# Side-chain swaps in a minibinder against a bacterial Rieske ferredoxin

The starting design is a helical minibinder of 91 residues that rests its second and third helices against a bacterial ferredoxin of the Rieske superfamily. All structures and binding effects described here are computed, not measured.

Target sequence: MQFAAKLAEVPLWGKKLVTVNGEEVVLINDKGTITACENYCPHQGSPMLAGVVKDGAISCPRHGWHYDLANGACTDHPGYTLKTYRVEVVGDDIMIGTATESD

Starting design: SNFYNLEFIIKLVDKVLKEMAKLRKELEEGKSYKEINEKLEKIMERMVKELMERGGFSEDKAMEIFQTMVLPVYQGVSPEKAKRKVLEILQ

Co-folded model of the target and the binder:
């Protein structure tokens, strides 16, 4: 687990782009739950930082594809997956697992 | 949308952008993250409701306007830049 940002930097419904181990990660406050995903849509690479967060999903700003923030699954087009990261909030610190944490 | 709804929506946007700038100042002055988020939730709910009821926006579009154009003022974007972006959508 690595430090990503202070909790106050990610207000309700807010997003924050951070770089951890050379990877761009979008931190998201989805109605009080802090989640994390890669910044580039797996379809055509649009920045997810500009996406809309609603009901546990983020939409791609270019084509509107929805990705579940818990598991990254695209609900519109099965077979596409948005990379997600394990998140823990420790006090006022947002901590994330890296892309290699589960392996 | 008609002229009356547009004028109302522009005034709503001005008000909410001022509220975002005020919340940022309150954070800088030491107001708690919990208190800030409680205010953000109420402001978002009100703005989205008015955008839908008075502006004719879908819920998805209203949430897009708030999350990607208005809320960034709390995170440091100038209110003037944010207003220009919203006005482009209203035209």
């Amino acid at each position: 687990m690595q430090f990503a940002a202070k909790l106050a930097e990610v207000p309700l419904w807010g997003k924050k782009l951070v770089t951890v181990n050379g990877e761009e990660v979008v931190l998201i406050n989805d109605k009080g739950t802090i989640t994390a995903c890669e910044n580039y849509c797996p379809h055509q690479g649009s920045p997810m930082l500009a996406g809309v967060v609603k009901d546990g999903a983020i939409s791609c700003p270019r084509h509107g594809w929805h990705y579940d923030l818990a598991n990254g699954a695209c609900t519109d087009h099965p077979g596409y997956t948005l990379k997600t990261y394990r998140v823990e909030v420790v006090g006022d610190d947002i901590m994330i697992g890296t892309a290699t944490e589960s392996d | 949308s008609n002229f009356y709804n547009l004028e109302f929506i522009i005034k709503l946007v001005d008000k909410v952008l001022k509220e975002m700038a005020k919340l940022r100042k309150e954070l800088e002055e030491g107001k708690s993250y919990k208190e800030i988020n409680e205010k953000l939730e109420k402001i978002m709910e009100r703005m989205v409701k008015e955008l839908m009821e008075r502006g004719g926006f879908s819920e998805d579009k209203a949430m897009e306007i708030f999350q990607t154009m208005v809320l960034p003022v709390y995170q440091g974007v100038s209110p003037e830049k944010a207003k220009r972006k919203v006005l482009e959508i209203l035209q």

Helix 2 of the binder covers the target's stretch from L7 to W13, which includes a loop carrying P11 and L12. Helix 3 runs past the target strand V52 to K54, across W13 and on to the backbone of E9 and K15. Each mutant is compared with the incumbent, the best design so far.

## 1. Position 75, isoleucine

Swapping Q to I at position 75, in helix 3, decreases predicted affinity. Glutamine hydrogen-bonds to the backbone of target E9 and K15 and packs against P11, whereas isoleucine only grazes K15. The missing amide is the likely cause, since a hydrocarbon side chain cannot make those bonds.

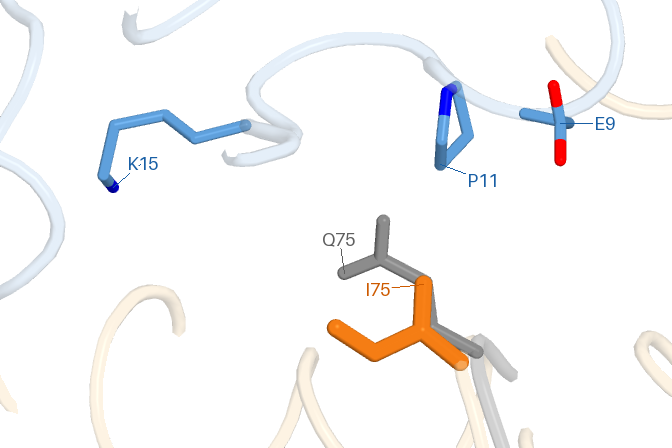
Q to I at position 75 near target E9, P11 and K15, with the old side chain gray, the new one orange and target residues blue. Only one of the repeated predictions is pictured each time, with dashes for its possible hydrogen bonds; the discussion ignores those that don't recur across predictions.

## 2. Position 64, glutamine

With E to Q at position 64, in helix 3, predicted affinity is essentially unchanged. Both side chains lie against target V52, and removing the charge brings no evident advantage in this design.

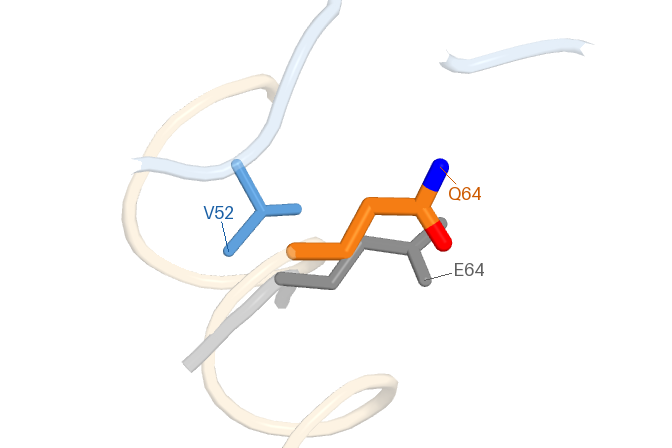
E to Q at position 64 beside target V52.

## 3. Position 60, glycine

The swap of D to G at position 60, in helix 3, comes out level in the prediction. Glycine gives up the salt bridge to target K54 and makes no lasting contact. The bridge appears dispensable, perhaps because binder E59 pairs with the same lysine.

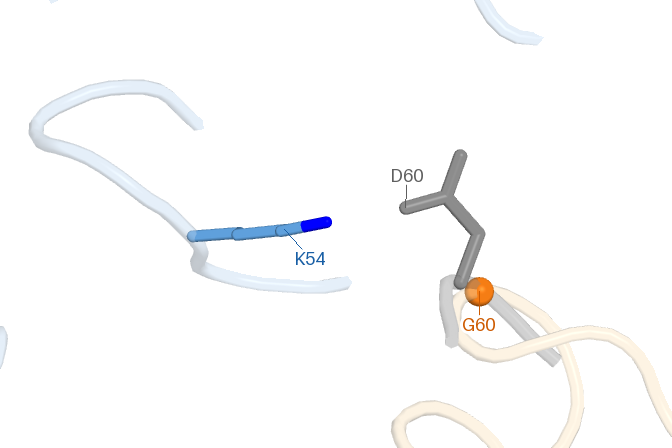
D to G at position 60 beside target K54.

## 4. Position 40, alanine

Changing L to A at position 40, in helix 2, sharply decreases predicted affinity. Leucine packs against target P11 and L12, but the mutant cannot be placed on the target with confidence. A methyl group is probably too small to cover this nonpolar loop.

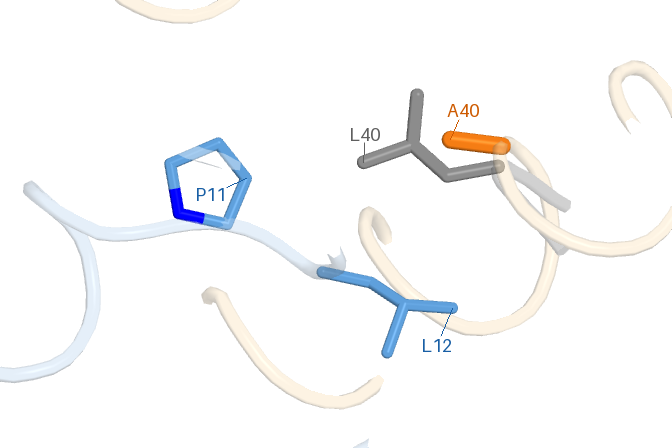
L to A at position 40 near target P11 and L12, with the mutant laid onto the earlier design's pose.

## 5. Position 71, methionine

The mutant with L to M at position 71, in helix 3, comes out behind in the prediction. Either residue rests on target W13. Binder Y33 gains contact with P11 and binder F66 with W13, while Q75 leaves P11. These shifts offer no clear explanation, though branched leucine may fit the indole better.

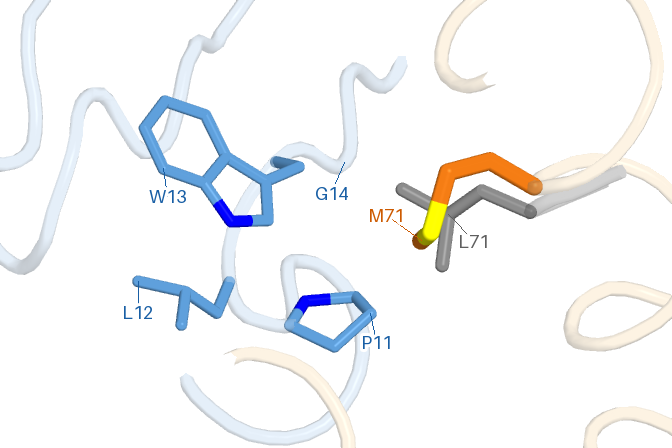
L to M at position 71 with target P11, L12, W13 and G14.

## 6. Position 33, methionine

Predicted affinity holds steady with Y to M at position 33, in helix 2. Tyrosine packs on target L7 and A8 and hydrogen-bonds to N29 and the V10 backbone. Methionine loses those bonds and lies against A8 and P11, so nonpolar packing may compensate.

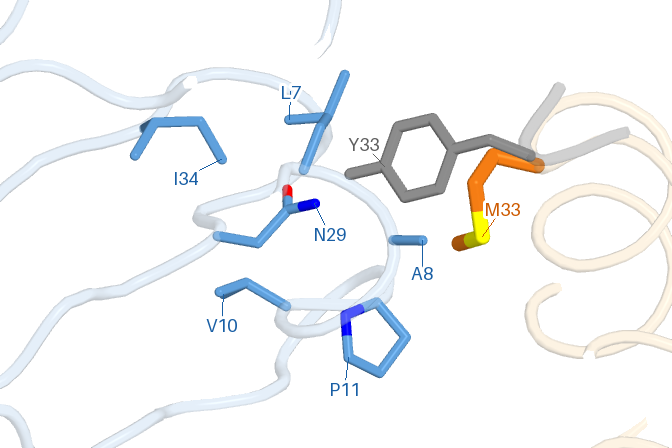
Y to M at position 33 among target L7, A8, V10, P11, N29 and I34.

## 7. Position 28, glutamine

Swapping E to Q at position 28, in helix 1, makes no appreciable difference to predicted affinity. Neither residue keeps contact with the target, so this charge probably has little bearing on the interface.

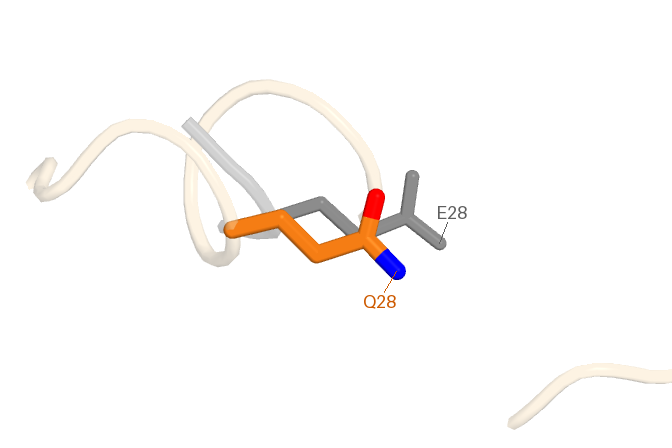
E to Q at position 28, with no target residue close enough to draw.

## 8. Position 33, tryptophan

With Y to W at position 33, predicted affinity is lower. Tryptophan still packs on target L7 and A8, but trades the bonds to V10 and N29 for one to the L7 backbone. Methionine loses the original bonds without penalty, so the bulky, rigid indole is the likelier problem.

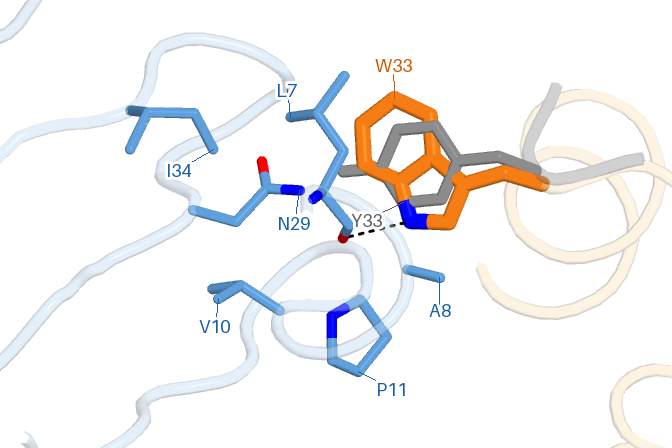
Y to W at position 33 among target L7, A8, V10, P11, N29 and I34.

## 9. Position 64, tyrosine

The swap of E to Y at position 64 leaves the prediction about where it was. The ring packs on target V52 as glutamate does, suggesting a site with room for a larger residue but no reward for it.

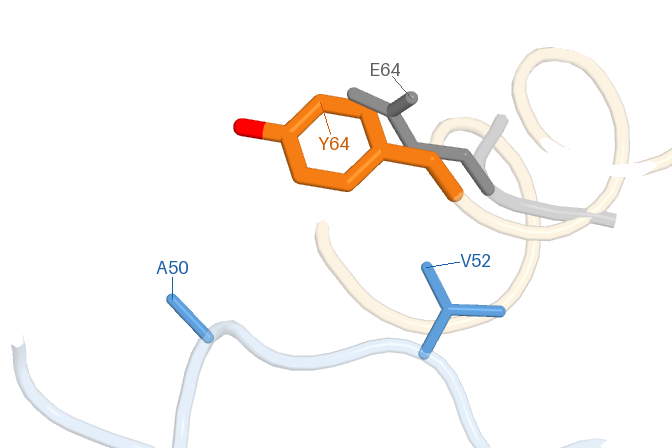
E to Y at position 64 near target A50 and V52.

## 10. Position 40, methionine

Changing L to M at position 40 increases predicted affinity. Methionine keeps the packing on target P11 and L12. Elsewhere, binder L71 reaches G14 and Y74 hydrogen-bonds to the A8 backbone, although Q75 leaves P11. The longer, flexible chain may supply the bulk that alanine lacks while letting helix 3 settle more favorably. This mutant becomes the incumbent.

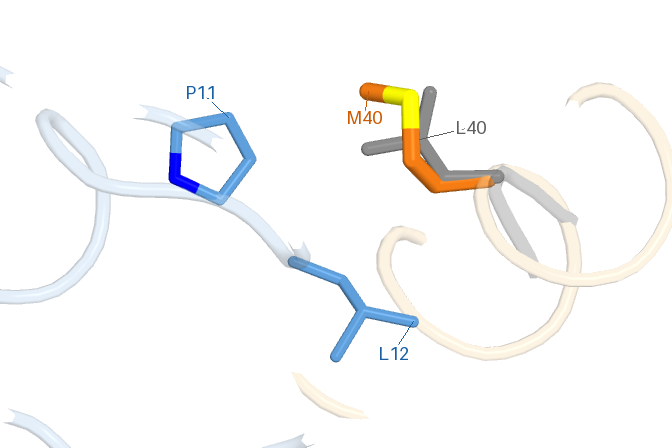
L to M at position 40 against target P11 and L12.

## 11. Position 63, isoleucine

The mutant with M to I at position 63, in helix 3, draws level with the new incumbent in the prediction. Both residues pack against target K54, whose long hydrocarbon stem can plausibly accept either shape.

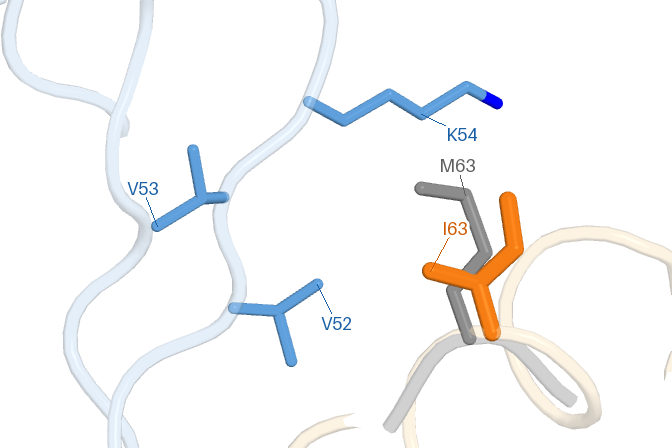
M to I at position 63 near target V52, V53 and K54.

## 12. Position 66, leucine

Predicted affinity is much lower with F to L at position 66, in helix 3. Phenylalanine has no persistent target contact, whereas leucine touches W13. Binder M63 and Q67 also gain W13 and M44 gains L12, but N37 loses its packing on L12 and M40 leaves both P11 and L12. The ring may support the helix arrangement that holds M40 on the loop.

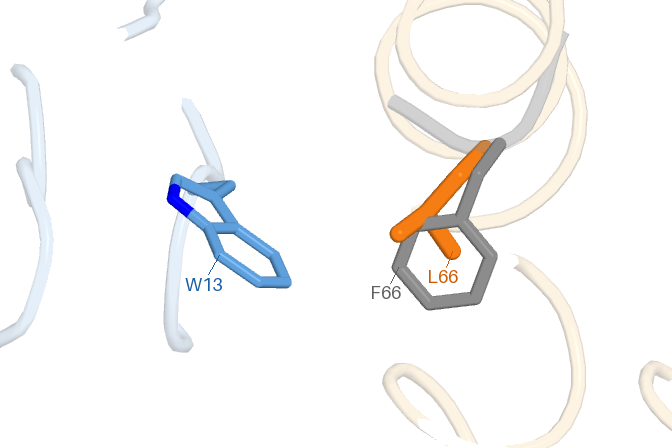
F to L at position 66 near target W13.

## 13. Position 59, aspartate

Swapping E to D at position 59, in helix 3, has no clear effect on predicted affinity. The shorter acid still forms the salt bridge with target K54, probably helped by the lysine's flexibility.

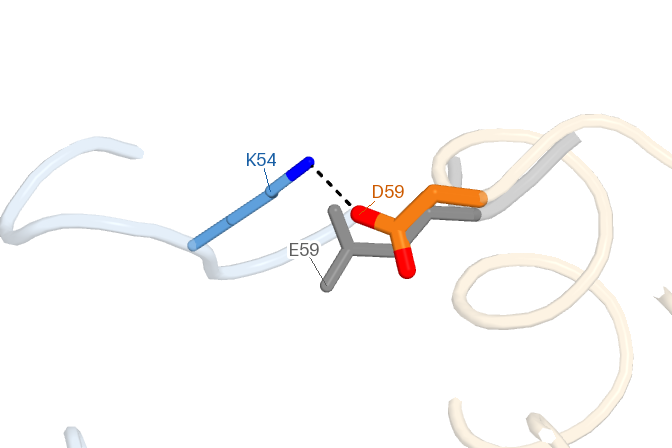
E to D at position 59 beside target K54.

## 14. Position 67, leucine

The mutant with Q to L at position 67, in helix 3, comes out far behind in the prediction. Glutamine packs on target V53 and hydrogen-bonds to its backbone, while leucine lies on W13 instead. Binder M40 and E41 shift from L12 to W13, and Y33 loses its bond to V10. The amide seems to keep the whole interface in register.

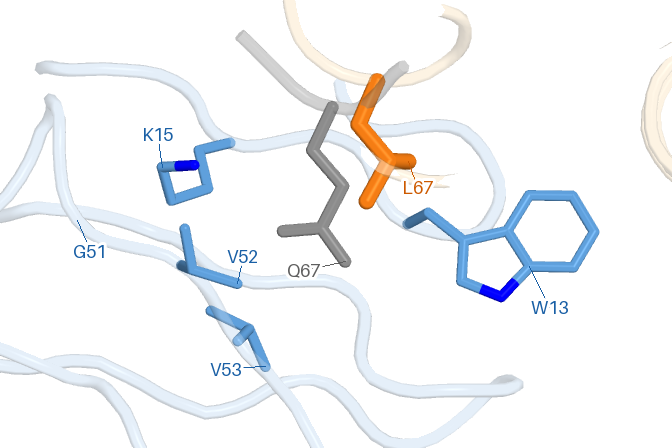
Q to L at position 67 with target W13, K15, G51, V52 and V53.

## 15. Position 64, glutamine

Made on the incumbent carrying M40, the swap of E to Q at position 64 increases predicted affinity. The contact with target V52 persists, and binder T68 now packs on A50. A neutral amide may let helix 3 sit closer to this nonpolar patch. The same swap made no difference in the starting design, so the benefit appears to depend on context. This mutant is the new incumbent.

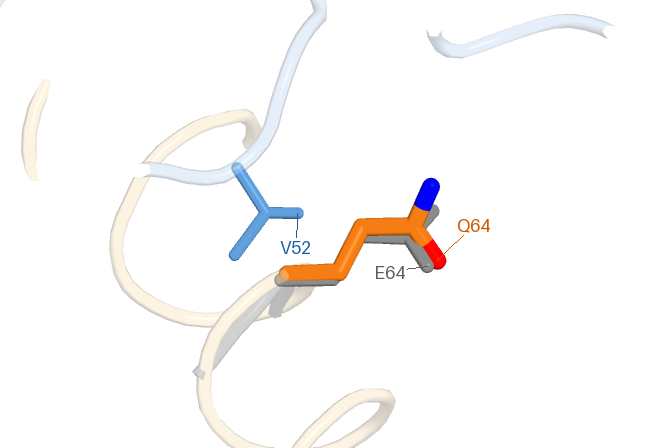
E to Q at position 64 against target V52.

## 16. Position 65, leucine

Changing I to L at position 65, in helix 3, decreases predicted affinity. Neither isomer has a stable target contact, but binder T68 comes away from A50. The effect is presumably indirect, through packing within the binder.

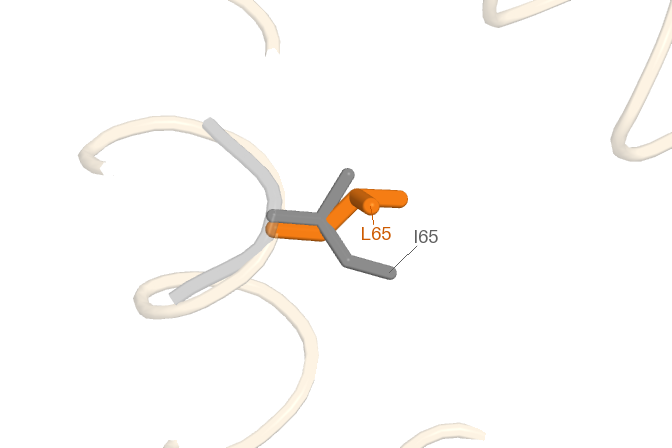
I to L at position 65, with no target residue close enough to draw.

## 17. Position 75, leucine

With Q to L at position 75, the mutant comes out behind in the prediction. The hydrogen bonds to the backbone of target E9 and K15 give way to glancing contact, and binder M40 loses L12. As with isoleucine, a nonpolar side chain seems unable to replace the amide.

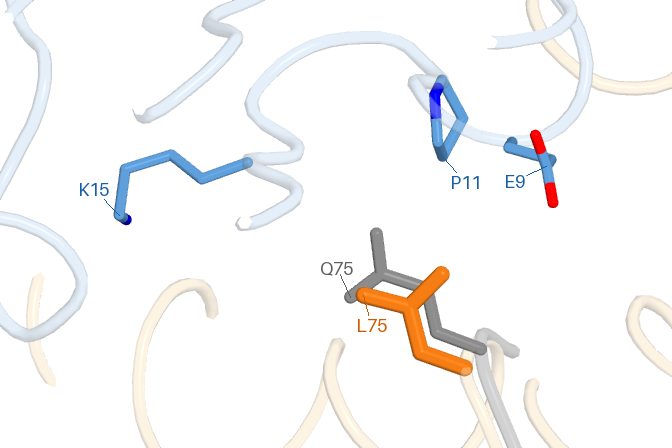
Q to L at position 75 near target E9, P11 and K15.

## 18. Position 63, isoleucine

Repeating M to I at position 63, now alongside Q64, again leaves predicted affinity much the same. Isoleucine takes over methionine's packing on target K54, so the tolerance holds in both backgrounds.

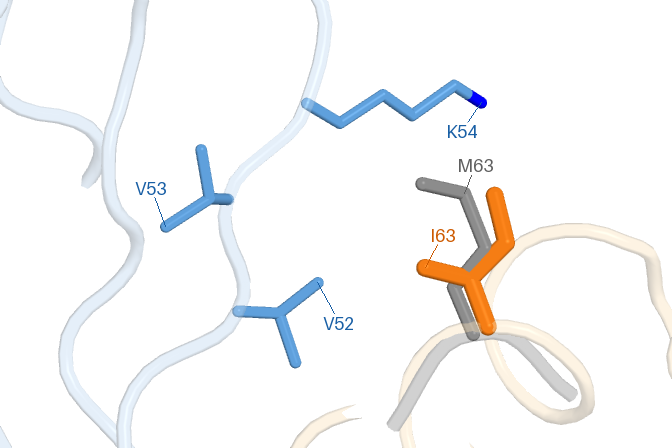
M to I at position 63 beside target V52, V53 and K54.

## 19. Position 60, glutamate

Predicted affinity scarcely moves with D to E at position 60. The longer acid leaves the salt bridge with target K54 and packs on V52. As with glycine, losing this ion pair appears to cost little.

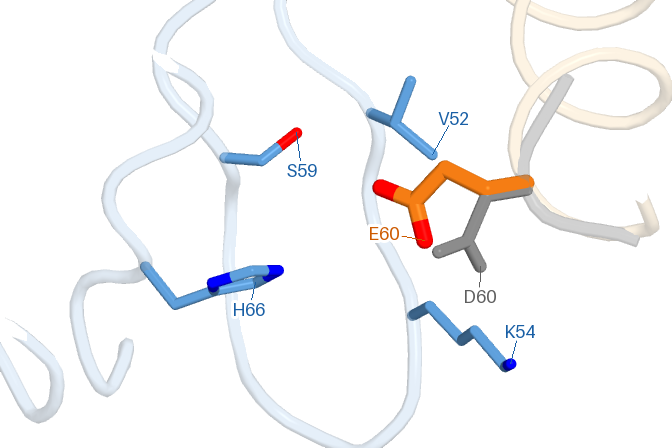
D to E at position 60 near target V52, K54, S59 and H66.

## The final design and what the target wants

The best design carries L to M at position 40 and E to Q at position 64. It has a confidently modelled interface and higher predicted affinity than the start.

Final design: SNFYNLEFIIKLVDKVLKEMAKLRKELEEGKSYKEINEKMEKIMERMVKELMERGGFSEDKAMQIFQTMVLPVYQGVSPEKAKRKVLEILQ

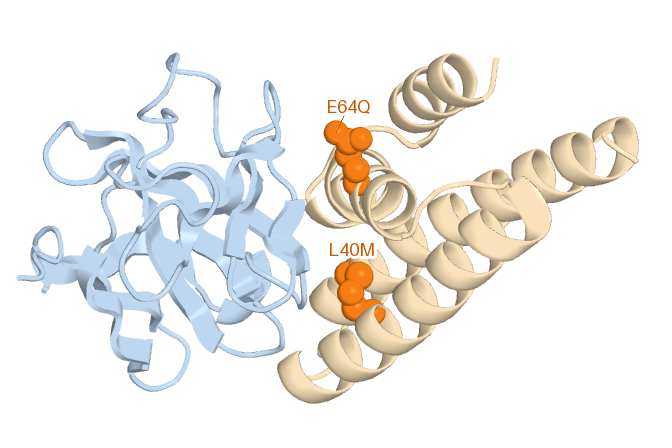
The final complex, with the target pale blue, the binder pale orange and the side chains that differ from the start as orange spheres.

The predictions favor a binder that covers the target's P11 and L12 with a sizeable nonpolar side chain at position 40, methionine ahead of leucine, and meets W13 with leucine at 71. They favor glutamine at binder positions 67 and 75, where an amide can bond to the target backbone at V53 and at E9 and K15. Tyrosine or methionine serves at 33, and glutamine is preferred at 64 once M40 is present. Binder positions 59, 60 and 63, around target K54, tolerate the swaps tried.

The predictions argue against alanine at binder position 40, tryptophan at 33, methionine at 71, and aliphatic replacements for the glutamines at 67 and 75. They also favor keeping I65 and F66, which appear to support the interface without steadily touching the target.